# Mutating a nanobody against an Asgard FAD synthase

The surface this nanobody covers on FAD synthase, an enzyme from the Asgard group, consists of a proline-rich loop and the short helical stretches on either side. The loop offers nonpolar rings and exposed backbone, while its flanks carry charged and polar side chains.

Target sequence: MAGKRVLAAGKFDILHLGHIAYLEQARELAGEDGELIVVIARDSTIVRERGAPPVFPQEQRRRLVQSLRVVDKAVIGYEGADPSRIVTEYRPDVIALGYDQRLDVEKLQQQLRSHGITVDVVRLEKRSADGLSSSTRIRKRIIEYYKNNGTVR

Starting nanobody: QVQLQESGGGLVQPGGSLRLSCAASGSSSILNYMGWYRQDPGKGRELVALISSDGDPDYAGSVKGRFTISRDNAKNTVYLEMSSLKPEDTAVYYCNAYRVLIGQSPKQFWGQGTQVTVSS

The predicted pose of the binder on its target:
Amino acid sequence: MAGKRVLAAGKFDILHLGHIAYLEQARELAGEDGELIVVIARDSTIVRERGAPPVFPQEQRRRLVQSLRVVDKAVIGYEGADPSRIVTEYRPDVIALGYDQRLDVEKLQQQLRSHGITVDVVRLEKRSADGLSSSTRIRKRIIEYYKNNGTVR
Amino acid sequence: QVQLQESGGGLVQPGGSLRLSCAASGSSSILNYMGWYRQDPGKGRELVALISSDGDPDYAGSVKGRFTISRDNAKNTVYLEMSSLKPEDTAVYYCNAYRVLIGQSPKQFWGQGTQVTVSS
Repeated sequence: MAGKRVLAAGKFDILHLGHIAYLEQARELAGEDGELIVVIARDSTIVRERGAPPVFPQEQRRRLVQSLRVVDKAVIGYEGADPSRIVTEYRPDVIALGYDQRLDVEKLQQQLRSHGITVDVVRLEKRSADGLSSSTRIRKRIIEYYKNNGTVR
Repeated sequence: QVQLQESGGGLVQPGGSLRLSCAASGSSSILNYMGWYRQDPGKGRELVALISSDGDPDYAGSVKGRFTISRDNAKNTVYLEMSSLKPEDTAVYYCNAYRVLIGQSPKQFWGQGTQVTVSS
């Protein structure tokens, strides 16, 4: 089977094994000869959604994700809710949604068809990951460490 | 306590330019993000531009290409160069900053605001 171009997206703020599980599933969709492109949320998008900025700035997050062996290319997304610009630019065969990502798939596919683009959308499953697999748990571990050991340099 | 002091607001004609500055005092550590919000009367504050301590900027779509944010980490100062100003840019502009403290939620700071008016 010919390889597929897969587009994944996310914040990827503090990288953890939950992120890796998602990207490994997306890589599986691409196949051996395919390509995994990852769209990194902008700092401003995160501020609008959460009311606070990420721990890592967008270019740092992009470089970290780009360094993952399963990722072929990491790019910073465009401003706005309309994903058609990034999809038109990269022409993926598949969009891989994380298990908890919300997206109106019918609206997206309708909009992309008006640009002459047909793309499959696949919602990936939540896979178990050992260890710290959420930003919240990582933050709690760090807080507990400093409560017990004071400030370190 | 971190305090933010804006300067540079004023009245300008459409197509004109202004430069806003905001100096942070009262912090011995770098502020992770600094930025600018603006507010119309009766509405919430809208993010205009944000810049990380690494100097990586991000802009609202309505100002991209017209505004430039920059910062001087040694002076704890952020700047907003505004060009090609339009009447819809009229607002109170607030300096904003975040500091991440170990064991606490990110702490947010606001300036008192400076009026920018774009009118003939």

Every structure and every effect on binding described here comes from computation, not from experiment. Residues are numbered sequentially along each chain, without an antibody numbering scheme. Each step mutates the incumbent, the best nanobody so far, and is compared with it.

## The CDRs along the proline-rich loop

Step 1 changes serine 52 to leucine and proline 106 to phenylalanine. Ser52 packs against the target's Pro57, while Pro106 has no stable contact. The variant is predicted to bind far more weakly. It has no reliable pose, so crowding by either larger side chain is only a guess.

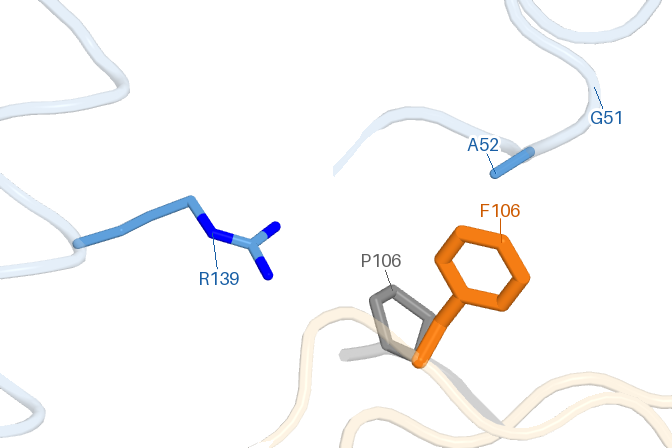
Proline 106 to phenylalanine, overlaid on the incumbent's pose near the target's Gly51, Ala52 and Arg139, with the old side chain gray, the new one orange and target residues blue. Here and below, any dashes link polar atoms that lie close in one sampled model; only those that persist from model to model count as bonds in the text.

Step 2 takes tyrosine 33 to phenylalanine and leucine 50 to tyrosine. Tyr33, in CDR1, lies against the target's Asp43, Pro53 and Pro54 and hydrogen-bonds to the Pro54 backbone. Leu50 also rests on that Asp43. A much weaker binder is expected, and its placement is uncertain. Losing a hydroxyl and adding a neighboring ring could each be responsible.

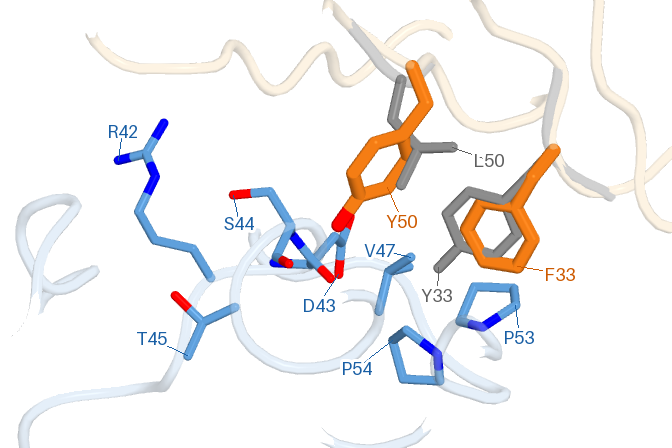
Tyrosine 33 to phenylalanine and leucine 50 to tyrosine, overlaid near the target's Asp43, Pro53 and Pro54.

In step 3, aspartate 54 to glutamate accompanies proline 106 to phenylalanine. Asp54 only grazes the target's Pro57 and Gln60, and Pro106 has no steady partner. Predicted binding is weaker, again without a dependable pose. The phenylalanine shared with step 1 is a suspect, though it is never tested alone.

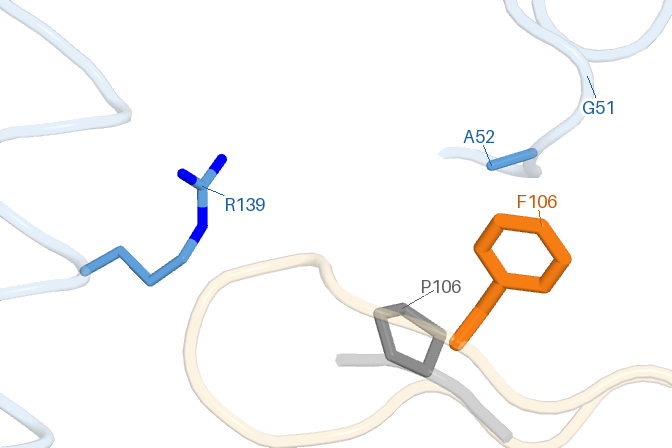
Proline 106 to phenylalanine beside the target's Gly51, Ala52 and Arg139.

Step 4 mutates the same lightly touching aspartate 54 to glutamine, and isoleucine 102, which has no consistent contact, to phenylalanine. This nanobody is expected to be a weaker binder. Gln54 keeps the faint contacts, and Phe102 brushes the target's Val55 and Ile142. The binder's Asp56 loses its hydrogen bond to the target's Glu59 backbone but also escapes a nearby like charge, so the contacts give no clear explanation.

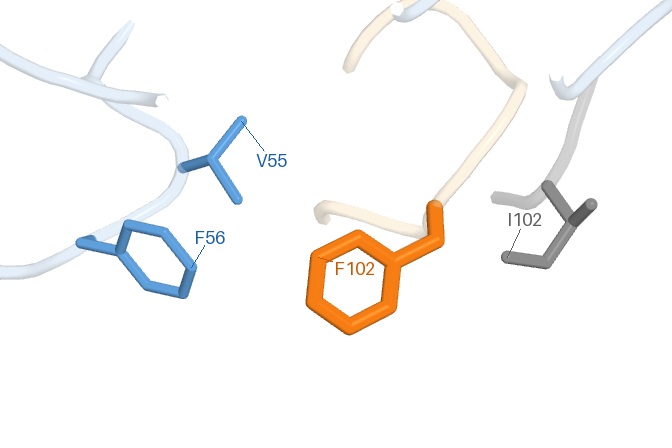
Isoleucine 102 to phenylalanine near the target's Val55 and Phe56, with the earlier binder laid onto the new pose.

Step 5 pairs leucine 50 to tyrosine with proline 57 to asparagine. Leu50 packs on the target's Asp43, and the binder's Pro57 just reaches the target's Gln58. The pair is predicted to bind much more weakly, with no trustworthy pose. Tyrosine may be too large here, or removing the proline may loosen CDR2.

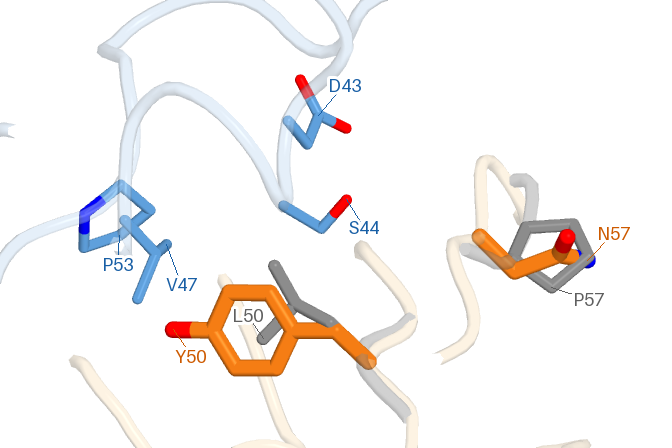
Leucine 50 to tyrosine and proline 57 to asparagine, overlaid near the target's Asp43, Ser44, Val47 and Pro53.

## Around the target's Asp43

Step 6 makes one mutation, tyrosine 33 to phenylalanine, at the residue spanning the target's Asp43, Pro53 and Pro54. The result is expected to be a far weaker binder, and no convincing pose emerges. Only the hydroxyl has gone, which suggests that its hydrogen bond to the target's Pro54 backbone helps seat the ring. This mutation could account for step 2 by itself.

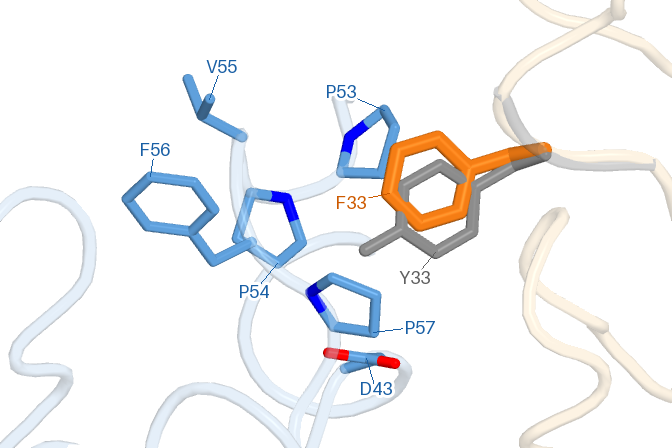
Tyrosine 33 to phenylalanine, overlaid beside the target's Asp43 and its loop from Pro53 to Pro57.

Step 7 combines serine 52 to glutamate with aspartate 58 to asparagine. Ser52 sits on the target's Pro57. Asp58 packs on the target's Arg42 and Ser44, forming a salt bridge with the former and hydrogen bonds with the latter. Much weaker binding is predicted, with the pose unresolved. Glutamate may be too long and too acidic near the target's Asp43, although the loss of charge at 58 confounds that reading.

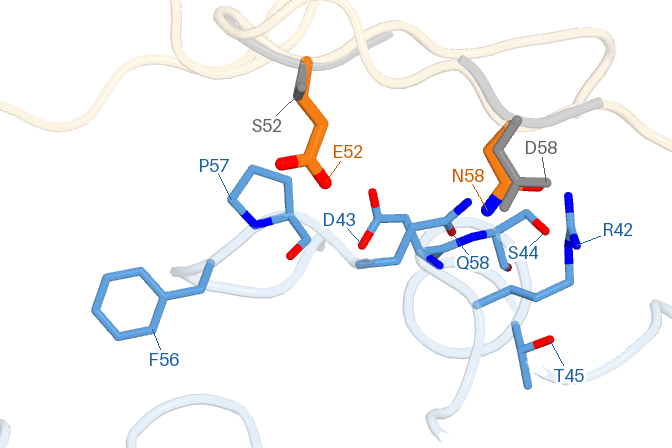
Serine 52 to glutamate and aspartate 58 to asparagine, overlaid near the target's Arg42, Asp43, Ser44 and Pro57.

Step 8 changes aspartate 56 to serine. Asp56 hydrogen-bonds to the backbone of the target's Glu59 and lies near the like-charged target Asp43. The variant is predicted to bind more tightly and becomes the incumbent. Ser56 only skims Glu59, while the binder's Tyr33 and Asp54 now pack on the target's Pro57. Relief from charge repulsion probably outweighs the lost hydrogen bond.

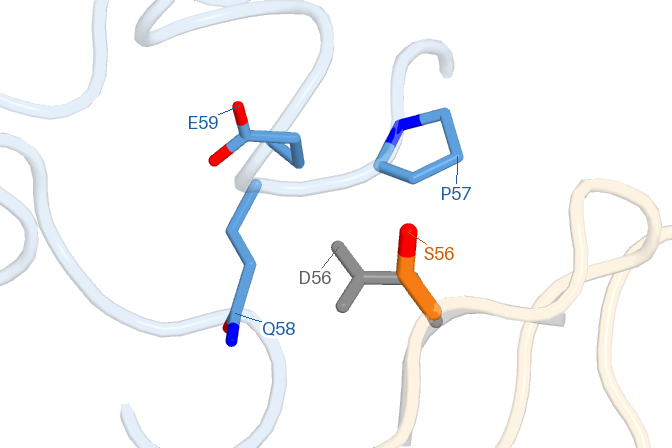
Aspartate 56 to serine beside the target's Pro57, Gln58 and Glu59.

## CDR3 and the edges of the interface

Step 9 introduces serine 52 to lysine and tyrosine 98 to aspartate. Both old residues rest on target prolines, Ser52 on Pro57 and Tyr98 on Pro53. A far weaker binder is expected, with no credible pose. Charged groups are probably poor partners for these nonpolar rings.

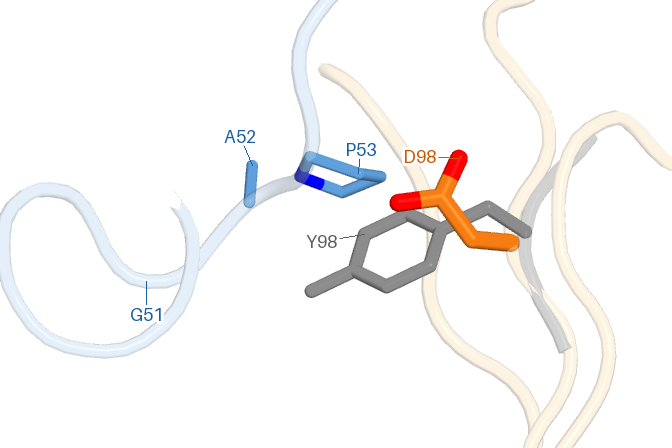
Tyrosine 98 to aspartate, overlaid near the target's Gly51, Ala52 and Pro53.

In step 10, serine 28 to aspartate joins glutamine 104 to valine, at positions without lasting target contacts. Predicted binding is essentially unchanged, and the incumbent stays. Neither new residue engages the target, which likely explains the indifference.

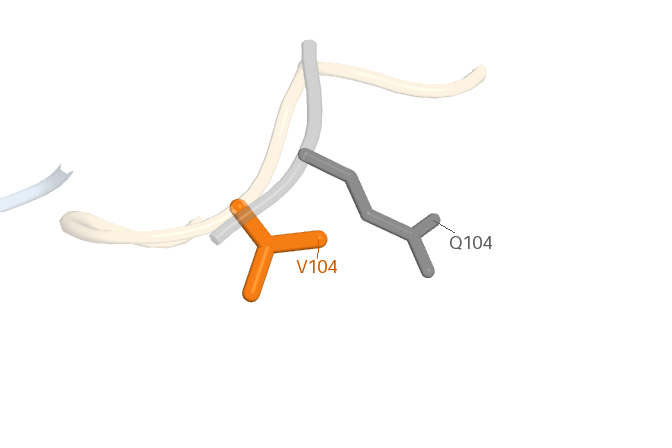
Glutamine 104 to valine, with no target residue close enough to draw.

Step 11 takes proline 57 to leucine and tyrosine 59 to phenylalanine. The proline grazes the target's Gln58, and the tyrosine its Arg42 and Glu79. This version is predicted to bind more weakly. Leu57 makes a backbone hydrogen bond to that Gln58 and Phe59 brushes only Glu79, while the binder's Tyr33 stops packing on the target's Pro54. A shift in CDR2 may have disturbed the central contacts.

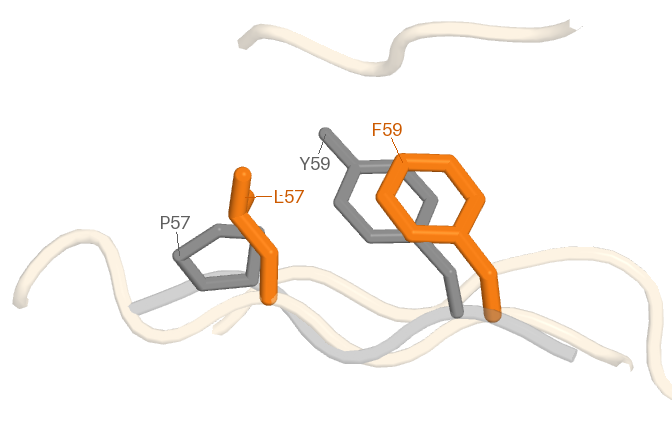
Proline 57 to leucine and tyrosine 59 to phenylalanine, with no target residue close enough to draw.

Step 12 tries tyrosine 33 to leucine with serine 52 to glutamate. Both old residues touch the target's Pro57, and Tyr33 retains its contacts with the target's Asp43, Pro53 and Pro54. The variant is expected to be a much weaker binder and cannot be placed reliably. Leucine lacks tyrosine's hydrogen-bonding group, and glutamate may again be too large.

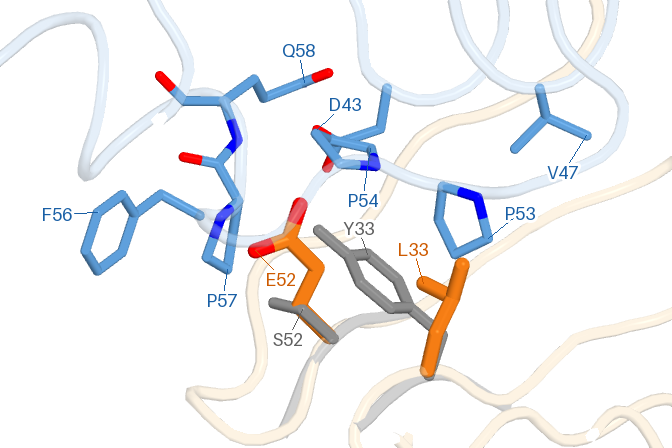
Tyrosine 33 to leucine and serine 52 to glutamate, overlaid near the target's Asp43, Pro53, Pro54 and Pro57.

Step 13 mutates tyrosine 98 to tryptophan and leucine 101 to valine. Tyr98 packs on the target's Pro53, whereas Leu101 has no steady contact. A stronger binder is expected, and both mutations carry forward. Trp98 covers the target's Gly51 and Ala52 as well as Pro53, while Val101 remains unengaged. The broader ring is the likelier cause, though the pair is not separated.

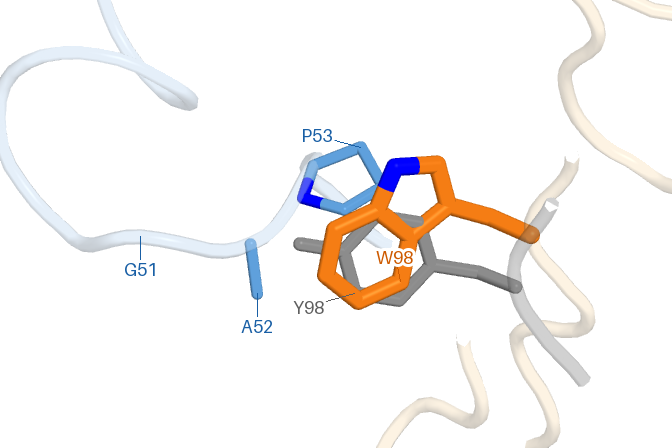
Tyrosine 98 to tryptophan against the target's Gly51, Ala52 and Pro53.

## The central prolines and the Arg42 flank

Step 14 changes tyrosine 33 to methionine and tyrosine 59 to methionine. The first holds the target's Asp43 and central prolines, and the second skims its Arg42 and Glu79. The double mutant is predicted to bind more weakly. Met59 keeps those light contacts, but Met33 packs only on the target's Asp43 and Pro53, without the hydrogen bond. The binder's Leu47 and Leu50 also lose or change partners. A flexible chain seems to replace only part of what the tyrosine provides.

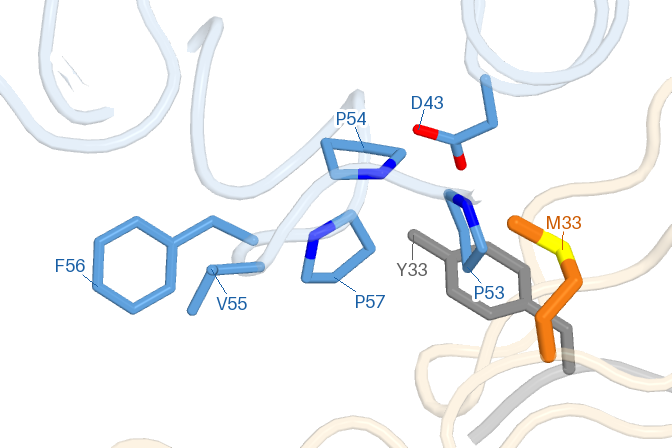
Tyrosine 33 to methionine near the target's Asp43, Pro53, Pro54 and Pro57.

Step 15 brings together serine 52 to alanine and tyrosine 59 to isoleucine. Ser52 lies on the target's Pro57, and Tyr59 lightly touches its Arg42 and Glu79. Tighter binding is predicted, making this the incumbent. Ala52 still packs on Pro57, and Ile59 brushes only Arg42. A methyl group may suit the proline better than a hydroxyl does, but the contacts do not reveal which mutation helps.

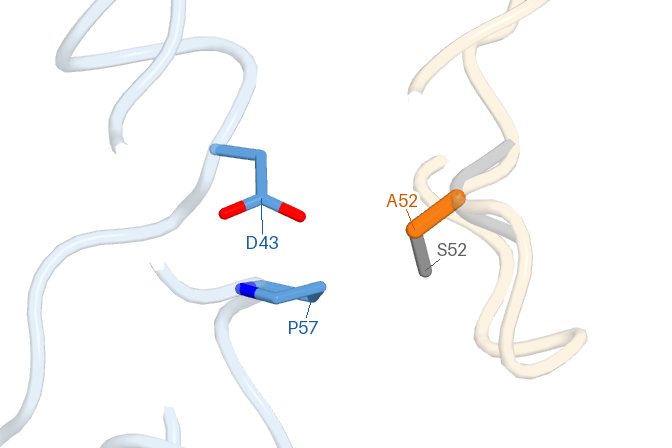
Serine 52 to alanine near the target's Asp43 and Pro57.

Step 16 makes tyrosine 33 to arginine and valine 100 to phenylalanine. Tyr33 has its usual contacts, and Val100 by now packs on the target's Pro53 and Val55. The outcome is expected to be a far weaker binder. Arg33 forms a salt bridge with the target's Asp43 and keeps the backbone hydrogen bond, while Phe100 adds contact with the target's Pro54. However, the binder's Leu50 leaves Asp43, its Ile102 loses packing on the target's Val55 and Ile142, and its Lys64 nears the target's like-charged Arg42. The new contacts seem to come at the expense of the surrounding fit.

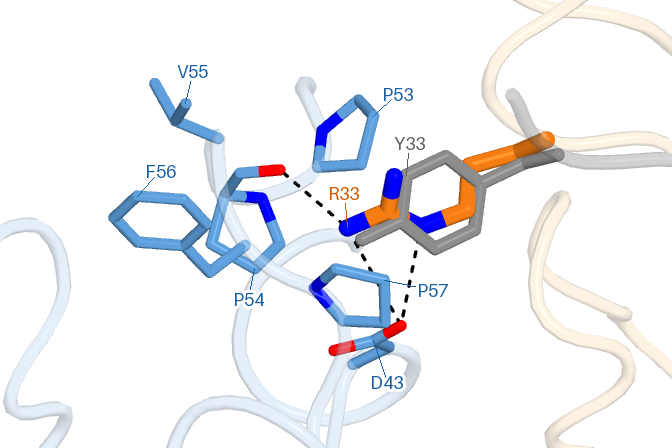
Tyrosine 33 to arginine near the target's Asp43, Pro53, Pro54 and Pro57.

Step 17 changes aspartate 58 to asparagine and returns isoleucine 59 to tyrosine. Asp58 grips the target's Arg42 and Ser44, and Ile59 grazes that arginine. The variant is predicted to bind about as tightly, so the incumbent remains. Asn58 trades the salt bridge for hydrogen bonding to the target's Arg42, Ser44 and Gln58. Tyr59 gains a backbone bond to the target's Glu79 as the binder's Gly61 loses one, and the exchanges appear to balance. This points toward Glu52 as the main problem in step 7.

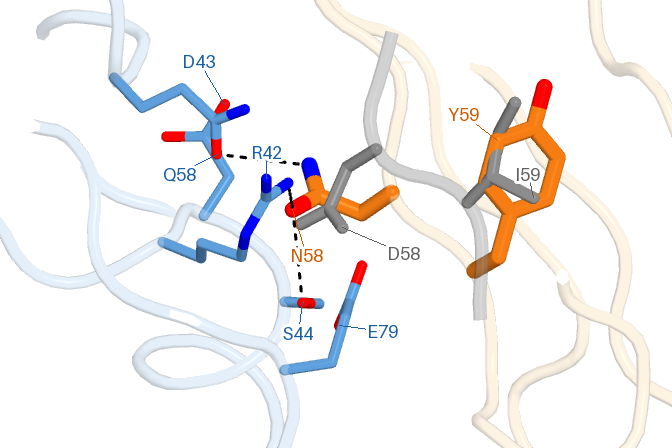
Aspartate 58 to asparagine and isoleucine 59 to tyrosine near the target's Arg42, Ser44, Gln58 and Glu79.

## The interface as a whole

The best design comes from step 15 and differs from the start at Ala52, Ser56, Ile59, Trp98 and Val101. It is predicted to bind far more tightly than the starting nanobody, with a confidently modelled interface.

Final nanobody: QVQLQESGGGLVQPGGSLRLSCAASGSSSILNYMGWYRQDPGKGRELVALIASDGSPDIAGSVKGRFTISRDNAKNTVYLEMSSLKPEDTAVYYCNAWRVVIGQSPKQFWGQGTQVTVSS

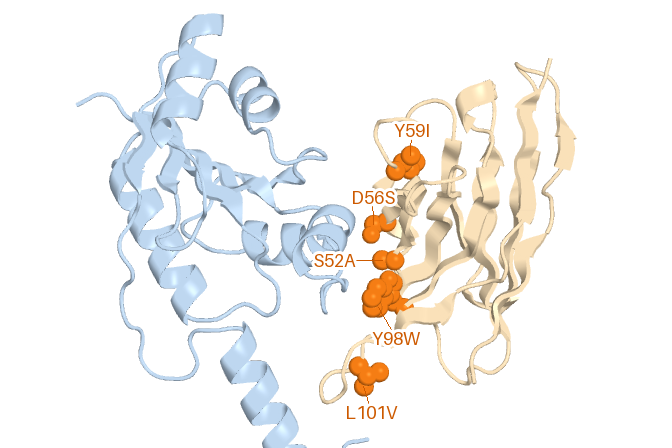
The final complex, with the target pale blue, the binder pale orange and side chains that differ from the start as orange spheres.

The predictions favor tyrosine at binder position 33, packing on the target's prolines and bonding to their backbone. They also favor a small residue at 52, neutral serine at 56, and a broad aromatic ring at 98 over the target's Gly51 to Pro53. Position 58 suits a hydrogen-bonding side chain facing the target's Arg42 and Ser44, apparently with or without charge. The binder's Leu47, Leu50, Val100, Ile102 and Pro106 complete the modelled packing.

The predictions disfavor replacing Tyr33 and placing an acid at 56, near the target's Asp43. On the less direct evidence of paired mutations, they also argue against large or charged residues at 52, aspartate at 98, added rings at 50 or 106, and removal of the binder's Pro57.